# Designing a nanobody against an Aquimarina tetratricopeptide repeat protein

The target is a tetratricopeptide repeat protein from Aquimarina: MKKTFFLVLFIIVYACNNSAQKKEAKIDIKKYESLIETGTLAMTNSKVEEAINSFQQAISIDSSKTIGYYRLGVTQGVLCNQGDNSYCQKALANFKKILDKDSDYEKISYNIGIIHFNQKRYNDALLFFNKAIIKDSLDIDYYINRGFTKLNLKDTIGSCLDFKKAYSLGDSEAKSLVEEFCKN

The starting nanobody, numbered sequentially along its chain: QVQLVESGGGLVQAGGSLRLSCAASGRYANYYDMGWFRQAPGKEREIVGAIDRNGTDTYYADSVRGRVTISRDYAQNTVYLQMNSLKPEDTAVYYCAAAYINEDEISNFGDNAKYWGQGTQVTVSS

Modelled complex:
């Protein structure tokens, strides 16, 4: 009778603890997702500081998830591209955390390439745009940005081919780039 | 195809200030270096100044140095020319222009301008 009572109590305590752990994990998942949503909405409303704060909080809840680092890196990349050089290195650091886990995540190579391009590091930009094109050979923006990168590297033949590729993929406005940068 | 539309011209008293705006449109406008030219009656068009596509390097002609500032707003895709201490000889049609300069020397903008706005009149009265 005493052994049966202790066994029942142990099962009850075990079940309660397991249920509490599941609830806490569920709350963390919902909070993480809400913070990603809040930060994304802040970006669509040009509230960059609010977006950064939301993505940083998401990372603090779960530093193993890629989405938070990616969103934060993209947001900081916007500030970098507007001339705030301090955010360029911060964006690259966040993207580096993703590369160790998933080198093909979303548009990561493209976003890294853009940061290097705006920092006038054209050899590095070319490397990352080449990686982006290997993953997705149909993205117009990849060819446009590689084309401009090649212009700055004085590869005028290569840039012309990239602008022609963008035009052939359906970018009708790339026709003006072809006319300007392709002599023949 | 970069398209450029100037605004903000008008009549101003000597010693005054004026801010010109150039709205750039076209999918690739942000990739271009931007600048301002002016043409006074009976004179050749001359560069006023330029800003590179990253917004970090600027050039100003000697005739306006210290009196003008060029800036870019990449979110609005707009280039501004702030002119201070205006003189009657600043009376001209002011043109926004765009070019892609392969070298990092923004001072070469004046010889390479390719896309042009229609111009805005600035008249400085004495």

Every structure and binding change described here is a computational prediction, not an experimental observation.

## CDR1 and the target's acidic residues

What does R27P+Y28L+T56F+Y115M, spanning all three CDRs, do to the starting design?

Prediction: It is expected to hurt binding greatly. The model cannot place this variant reliably, so only the old contacts offer clues. The binder's Arg27 forms salt bridges with the target's Asp141 and Asp171, while its Tyr28 lies against Ile144, Ala174 and Leu177 and hydrogen-bonds to Asp171. Proline removes the charge, leucine removes the ring and hydroxyl, and methionine cannot reproduce Tyr115's hydrogen bond to the target's Glu180. Any of these might contribute.

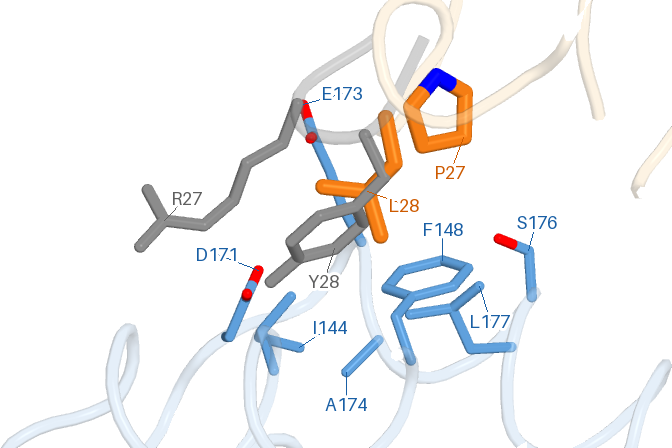
R27P and Y28L near the target's Ile144, Asp171 and Leu177, with old side chains gray, new ones orange and target residues blue. Only one of the repeated predictions is pictured each time, with dashes for its possible hydrogen bonds; the text follows the consensus of the predictions, so the two can differ.

How does Y32W in CDR1 fare alongside N102T in CDR3?

Prediction: Binding is expected to stay about the same. The binder's Tyr32 hydrogen-bonds to the target's Glu180, whereas tryptophan rests against Glu180 and Phe181, perhaps trading a polar contact for a comparable amount of buried surface. Position 102 only grazes the target either way. The starting sequence remains the working design.

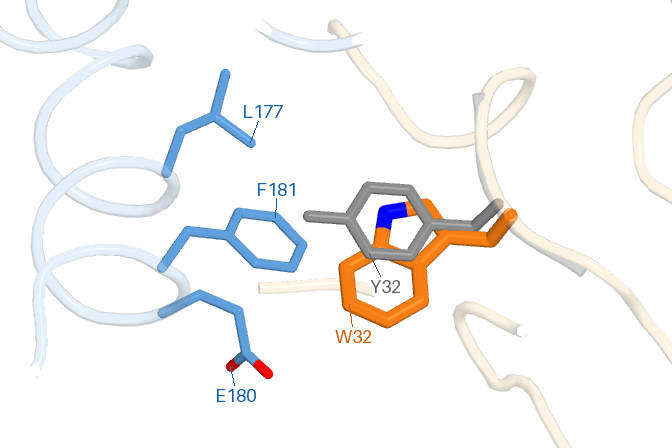
Y32W beside the target's Leu177, Glu180 and Phe181.

What about G26F+R27K+Y28F in CDR1, together with K114G in CDR3?

Prediction: The model sees no real change in binding. The binder's Lys27 keeps the salt bridge to the target's Asp171, though not to Asp141. Its Phe28 gives up the hydrogen bond but still covers the target's Ile144, Ala174 and Leu177 and also meets Phe148. Phe26 and Gly114 make no lasting contact, and the binder's Tyr115 lets go of Glu180. Preserving a positive charge at 27 and a ring at 28 may be enough here. Nothing is carried forward.

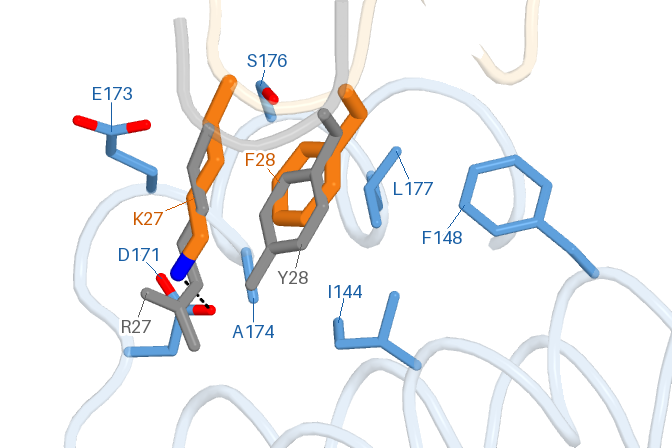
R27K and Y28F near the target's Ile144, Phe148, Asp171 and Leu177.

## CDR2, CDR3 and the target's Asn152

What happens with A29V+N30R+R53F+N102T, which touches each CDR?

Prediction: This variant is predicted to bind better. The binder's Arg53 hydrogen-bonds to the target's Asn152; phenylalanine instead settles against Phe117, Asn118 and Lys120. An aromatic ring plausibly suits this site, which offers another ring and a lysine whose charge would repel arginine. The binder's position 30, previously uninvolved, now reaches the backbone of the target's Asn81 with its arginine. Val29 and Thr102 add little direct contact. Although the credit cannot be divided, all four substitutions enter the working design.

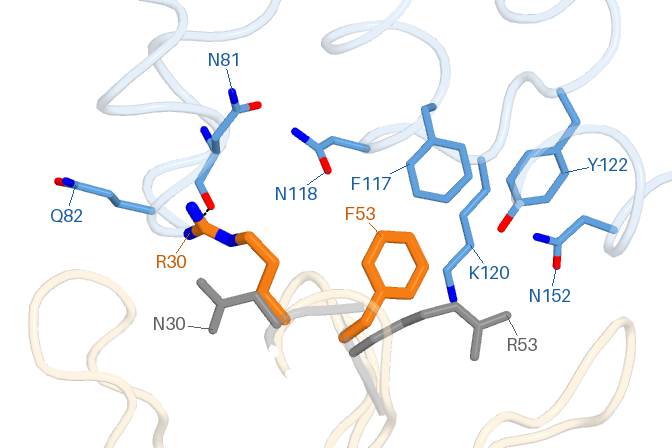
R53F and N30R with the target's Asn81, Phe117, Asn118, Lys120 and Asn152.

What follows from trimming two CDR3 side chains with I101A+E103G?

Prediction: The pair is predicted to boost binding. The binder's Ile101 makes no lasting contact, and its Glu103 only brushes the target's Lys154. With alanine and glycine in their place, the backbone at both positions hydrogen-bonds to the target's Asn152. Smaller residues may let the loop approach more closely. CDR1 adjusts too: Arg30 now bonds to the target's Asn145 and Tyr28 to the backbone of Ala174, while Tyr32 leaves Glu180. Both substitutions join the working design.

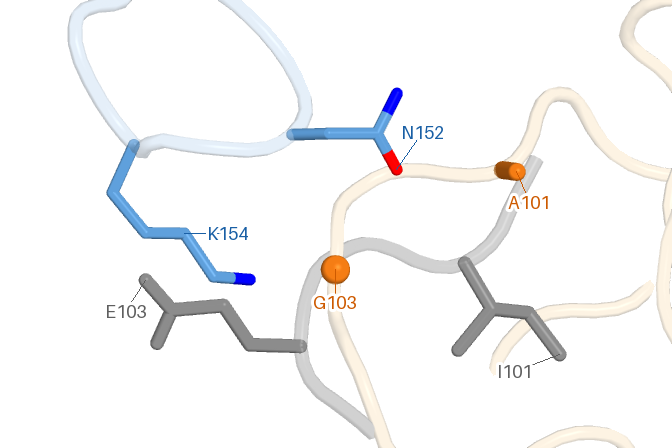
I101A and E103G beside the target's Asn152 and Lys154.

## Binder positions 28 and 54 and their neighbors

How does the working design respond to Y28P in CDR1 plus N54I in CDR2?

Prediction: By the model, it becomes far less likely to bind. No dependable bound structure emerges. Proline cannot span the nonpolar surface that the binder's Tyr28 covers, and it restricts the loop's backbone. Isoleucine lacks the amide of the binder's Asn54, which hydrogen-bonds to the backbone of the target's Asn118. Either loss could be responsible.

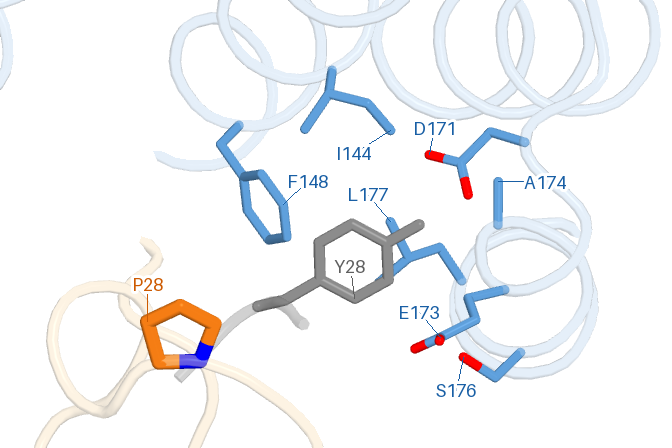
Y28P, laid onto the earlier design's pose, near the target's Ile144, Phe148, Asp171 and Leu177.

What is the effect of R27E+R30G+Y31W in CDR1 with N54K in CDR2?

Prediction: Binding is predicted to diminish sharply. The variant's placement is uncertain, but its chemistry suggests reasons. Glutamate at binder position 27 would face the target's negative Asp141 and Asp171, and lysine at 54 would bring positive charge near its Lys120. Glycine also removes the Arg30 side chain that reaches the target's Asn145. The part played by Trp31 cannot be separated from these.

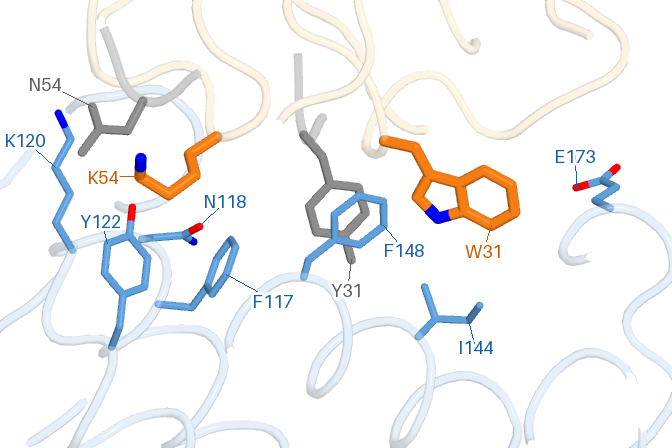
Y31W and N54K near the target's Phe117, Asn118, Lys120 and Phe148.

Where does Y28F+N54L+T56V+G103Y, with substitutions in every CDR, lead?

Prediction: It is predicted to bind much worse. The binder's Leu54 touches the target's Asn118 and Lys120 without the backbone hydrogen bond. Its Tyr103 leans on Asn152 and Lys154, also losing a backbone bond, and Val56 makes no lasting contact. Phe28 keeps most of its nonpolar contacts but none of its hydrogen bonds, and Arg30 releases the target's Asn145. Since Y28F appeared earlier without a net penalty, positions 54 and 103 are the likelier causes.

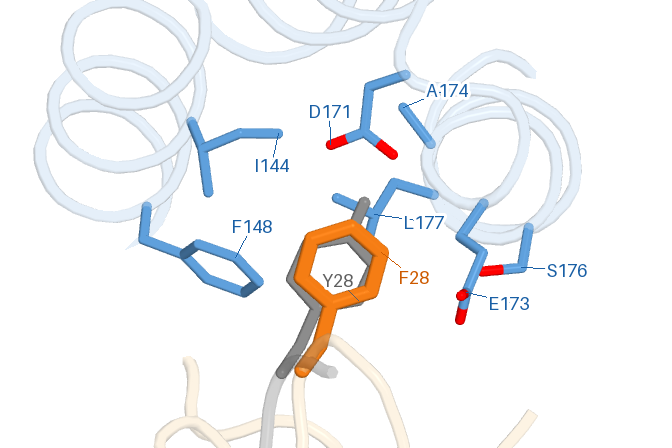
Y28F among the target's Ile144, Phe148, Asp171, Ala174 and Leu177.

And N54S in CDR2, combined with N108T+F109D+A113Y in CDR3?

Prediction: A large loss of binding is expected. Serine is polar but shorter than asparagine, and at binder position 54 it only skims the target's Asn118, forming no hydrogen bond. The binder's Arg30 also loses the target's Asn145, and framework Tyr74 leaves Gly83. The CDR3 positions have no lasting contact before or after. That points toward position 54, though the other substitutions could disturb the loop's shape.

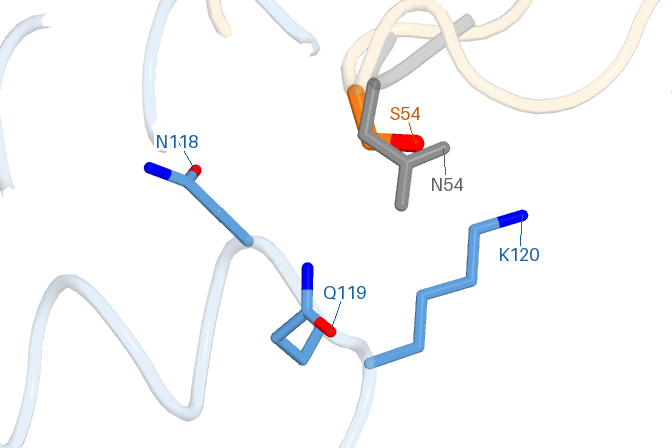
N54S beside the target's Asn118, Gln119 and Lys120.

## The surface around the target's Phe148

What if two rings are exchanged, with Y31W in CDR1 and Y100F in CDR3?

Prediction: The exchange is expected neither to help nor to hurt. Like the tyrosine it replaces, the binder's Trp31 lies against the target's Phe117, Ile144 and Phe148, although it loses the hydrogen bond to Asn145. Phe100 matches Tyr100's contacts with the target's Phe148, Leu177, Glu180 and Phe181. Neither hydroxyl seems essential on this largely nonpolar surface. The working design keeps both tyrosines.

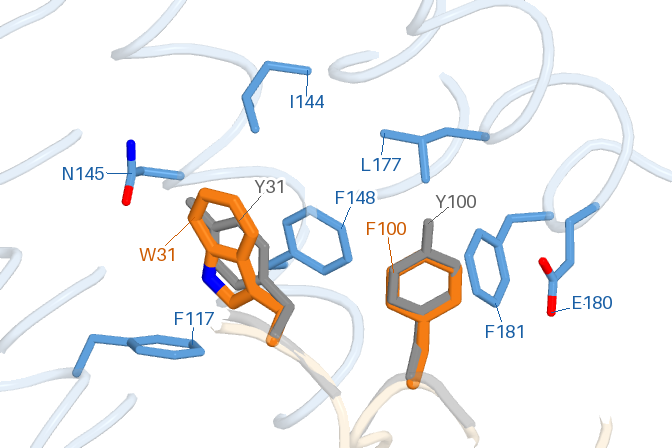
Y31W and Y100F against the target's Phe117, Ile144, Phe148, Leu177 and Phe181.

How does R27T+Y28G in CDR1 perform with G103N+Y115W in CDR3?

Prediction: The model makes this variant much less likely to bind. It finds no trustworthy arrangement of the complex. Threonine at binder position 27 cannot form salt bridges with the target's aspartates, and glycine at 28 has no side chain to cover Ile144 and Leu177. Stripping both is a plausible cause, but the larger residues at 103 and 115 could also disrupt the bonds to the target's Asn152 and Glu180.

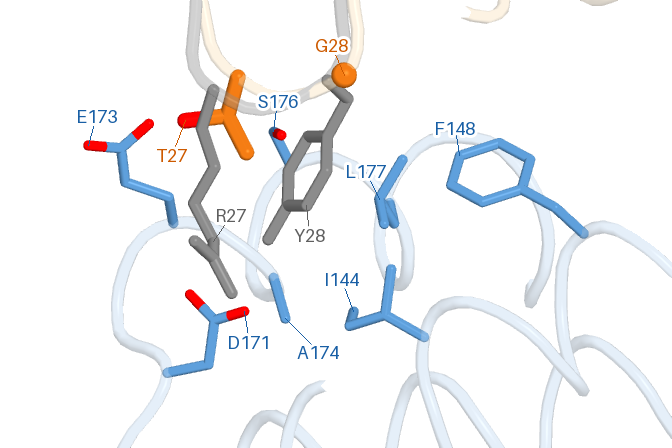
R27T and Y28G, laid onto the earlier design's pose, near the target's Ile144, Asp171 and Leu177.

What do Y31H in CDR1 and Y100D in CDR3 bring?

Prediction: Together they are expected to hurt binding severely. The binder's His31 retains much of tyrosine's role, touching the target's Phe117 and Phe148 and bonding to Asn145. Asp100, however, abandons Phe148 and Leu177 and puts a negative charge close to the target's Glu180. The binder's Lys114 and Tyr115 lose their contacts with that glutamate, and Arg30 loses Asn145. Repulsion and lost nonpolar contact at position 100 offer the likeliest explanation.

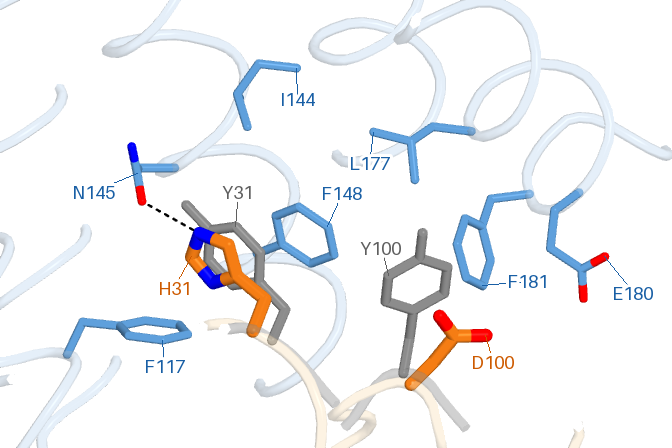
Y31H and Y100D near the target's Asn145, Phe148, Glu180 and Phe181.

What comes of Y31E+F53I+Y100P+Y115N, replacing aromatic residues in all three CDRs?

Prediction: Predicted binding falls steeply. The model settles on no reliable complex. In the working design, the binder's Tyr31, Phe53 and Tyr100 together cover a stretch of the target from Phe117 through Phe148 to Phe181, and Tyr115 bonds to Glu180. The replacements probably cover too little of this surface, though no single one can be blamed.

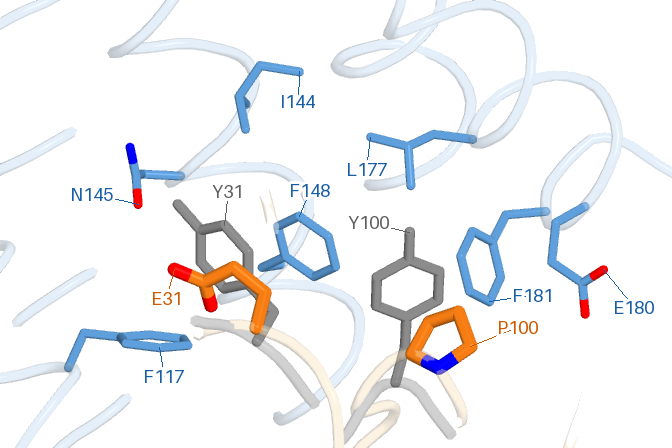
Y31E and Y100P near the target's Phe117, Phe148, Leu177 and Phe181.

How about Y31F in CDR1 paired with G103T in CDR3?

Prediction: This pair is predicted to bind worse. The binder's Phe31 keeps the ring contacts but loses the hydrogen bond to the target's Asn145, as Trp31 did without evident cost. Thr103 preserves the backbone bond to Asn152 and adds a bond to Lys154. Meanwhile, the binder's Tyr28 slips off the target's Phe148 and Thr102 off Leu151. A side chain at 103 may shift the fit, but the contacts do not clearly explain the decline.

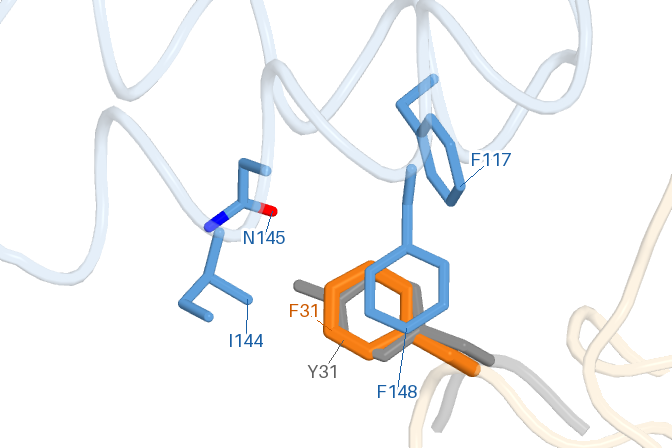
Y31F with the target's Phe117, Ile144, Asn145 and Phe148.

## The region around the target's Lys120

What does R30M+F53M+D57T+Y115F, reaching into each CDR, do?

Prediction: It is predicted to diminish binding greatly. The binder's Met30 cannot keep the hydrogen bond to the target's Asn145, nor Phe115 the one to Glu180. Met53 still meets the target's Phe117 but not Lys120, and Thr57 lacks the charge for Asp57's salt bridge to that lysine. These losses may add up, despite new contacts from the binder's Tyr31 and Thr102.

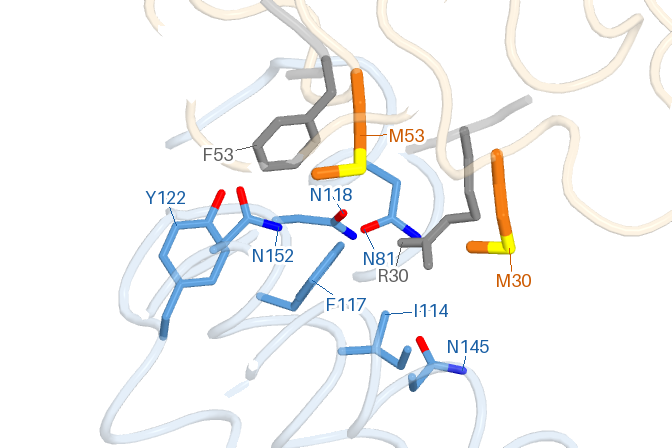
R30M and F53M near the target's Phe117, Asn118 and Asn145.

What results from the polar substitutions Y31N+T56S+D57E+N108E?

Prediction: Binding is predicted to be roughly unchanged. The binder's Asn31 keeps only the contact with the target's Phe148, and Glu57 merely grazes Lys120 in place of a salt bridge. Ser56 and Glu108 contribute little or no contact. The contacts do not explain why the losses cost so little, but the result suggests that neither the ring at 31 nor the salt bridge from 57 is indispensable. The working design stays as it is.

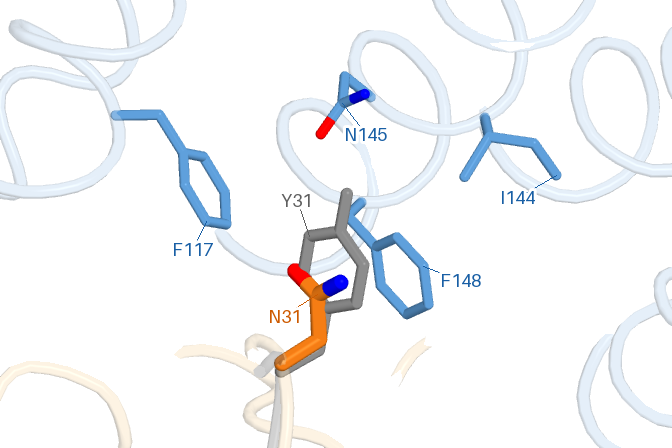
Y31N near the target's Phe117, Ile144, Asn145 and Phe148.

How does the more hydrophobic combination Y28F+N54W+Y100F+T102L fare?

Prediction: It is expected to bind far worse. The binder's Trp54 spreads over the target's Cys80, Asn81, Gly83 and Cys88 and hydrogen-bonds to Asn85, but loses the bond to the Asn118 backbone. Leu102 adds contact with the target's Phe181, and Phe100 preserves tyrosine's contacts. Phe28 again lacks hydrogen bonds, and Arg30 releases the target's Asn145. Both phenylalanine substitutions were tolerated in other combinations, so suspicion falls mainly on position 54: its added contacts may not replace the original fit.

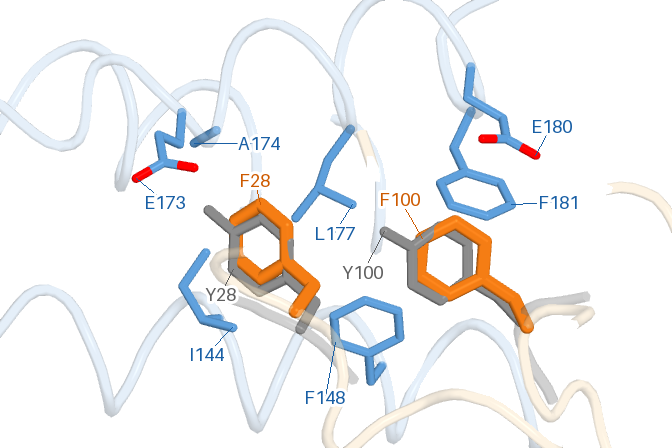
Y28F and Y100F against the target's Ile144, Phe148, Leu177 and Phe181.

## The whole interface

The best design carries A29V+N30R+R53F+I101A+N102T+E103G. It is predicted to bind far better than the starting nanobody, and the model is confident in its interface.

Its sequence is: QVQLVESGGGLVQAGGSLRLSCAASGRYVRYYDMGWFRQAPGKEREIVGAIDFNGTDTYYADSVRGRVTISRDYAQNTVYLQMNSLKPEDTAVYYCAAAYATGDEISNFGDNAKYWGQGTQVTVSS

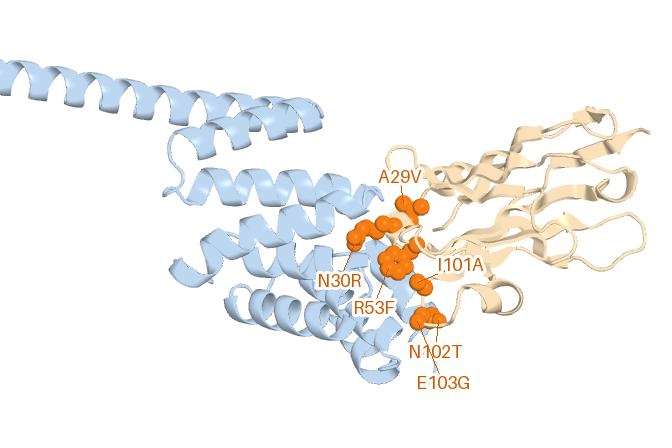
The final complex, with the target pale blue, the binder pale orange and side chains that differ from the start shown as orange spheres.

The predictions favor aromatic rings at binder positions 28 and 100, covering the target's Ile144, Phe148, Leu177 and Phe181, and phenylalanine at 53 against Phe117 and Lys120. Position 31 is more forgiving, accepting tryptophan or asparagine in the combinations tried.

Around these rings, they favor a positive residue at binder position 27 facing the target's Asp141 and Asp171, Arg30 reaching Asn145, Asn54 bonding to the Asn118 backbone, and Tyr115 near Glu180. Every variant that replaces Asn54 or Tyr115 is predicted to bind much worse, though always with other substitutions present. Small residues at binder positions 101 and 103 appear to let the CDR3 backbone engage the target's Asn152.

The predictions argue against negative charge at binder positions 27 and 100, loss of the rings at 28 and 100, and added bulk at 54 or 103, even when a larger side chain makes new contacts.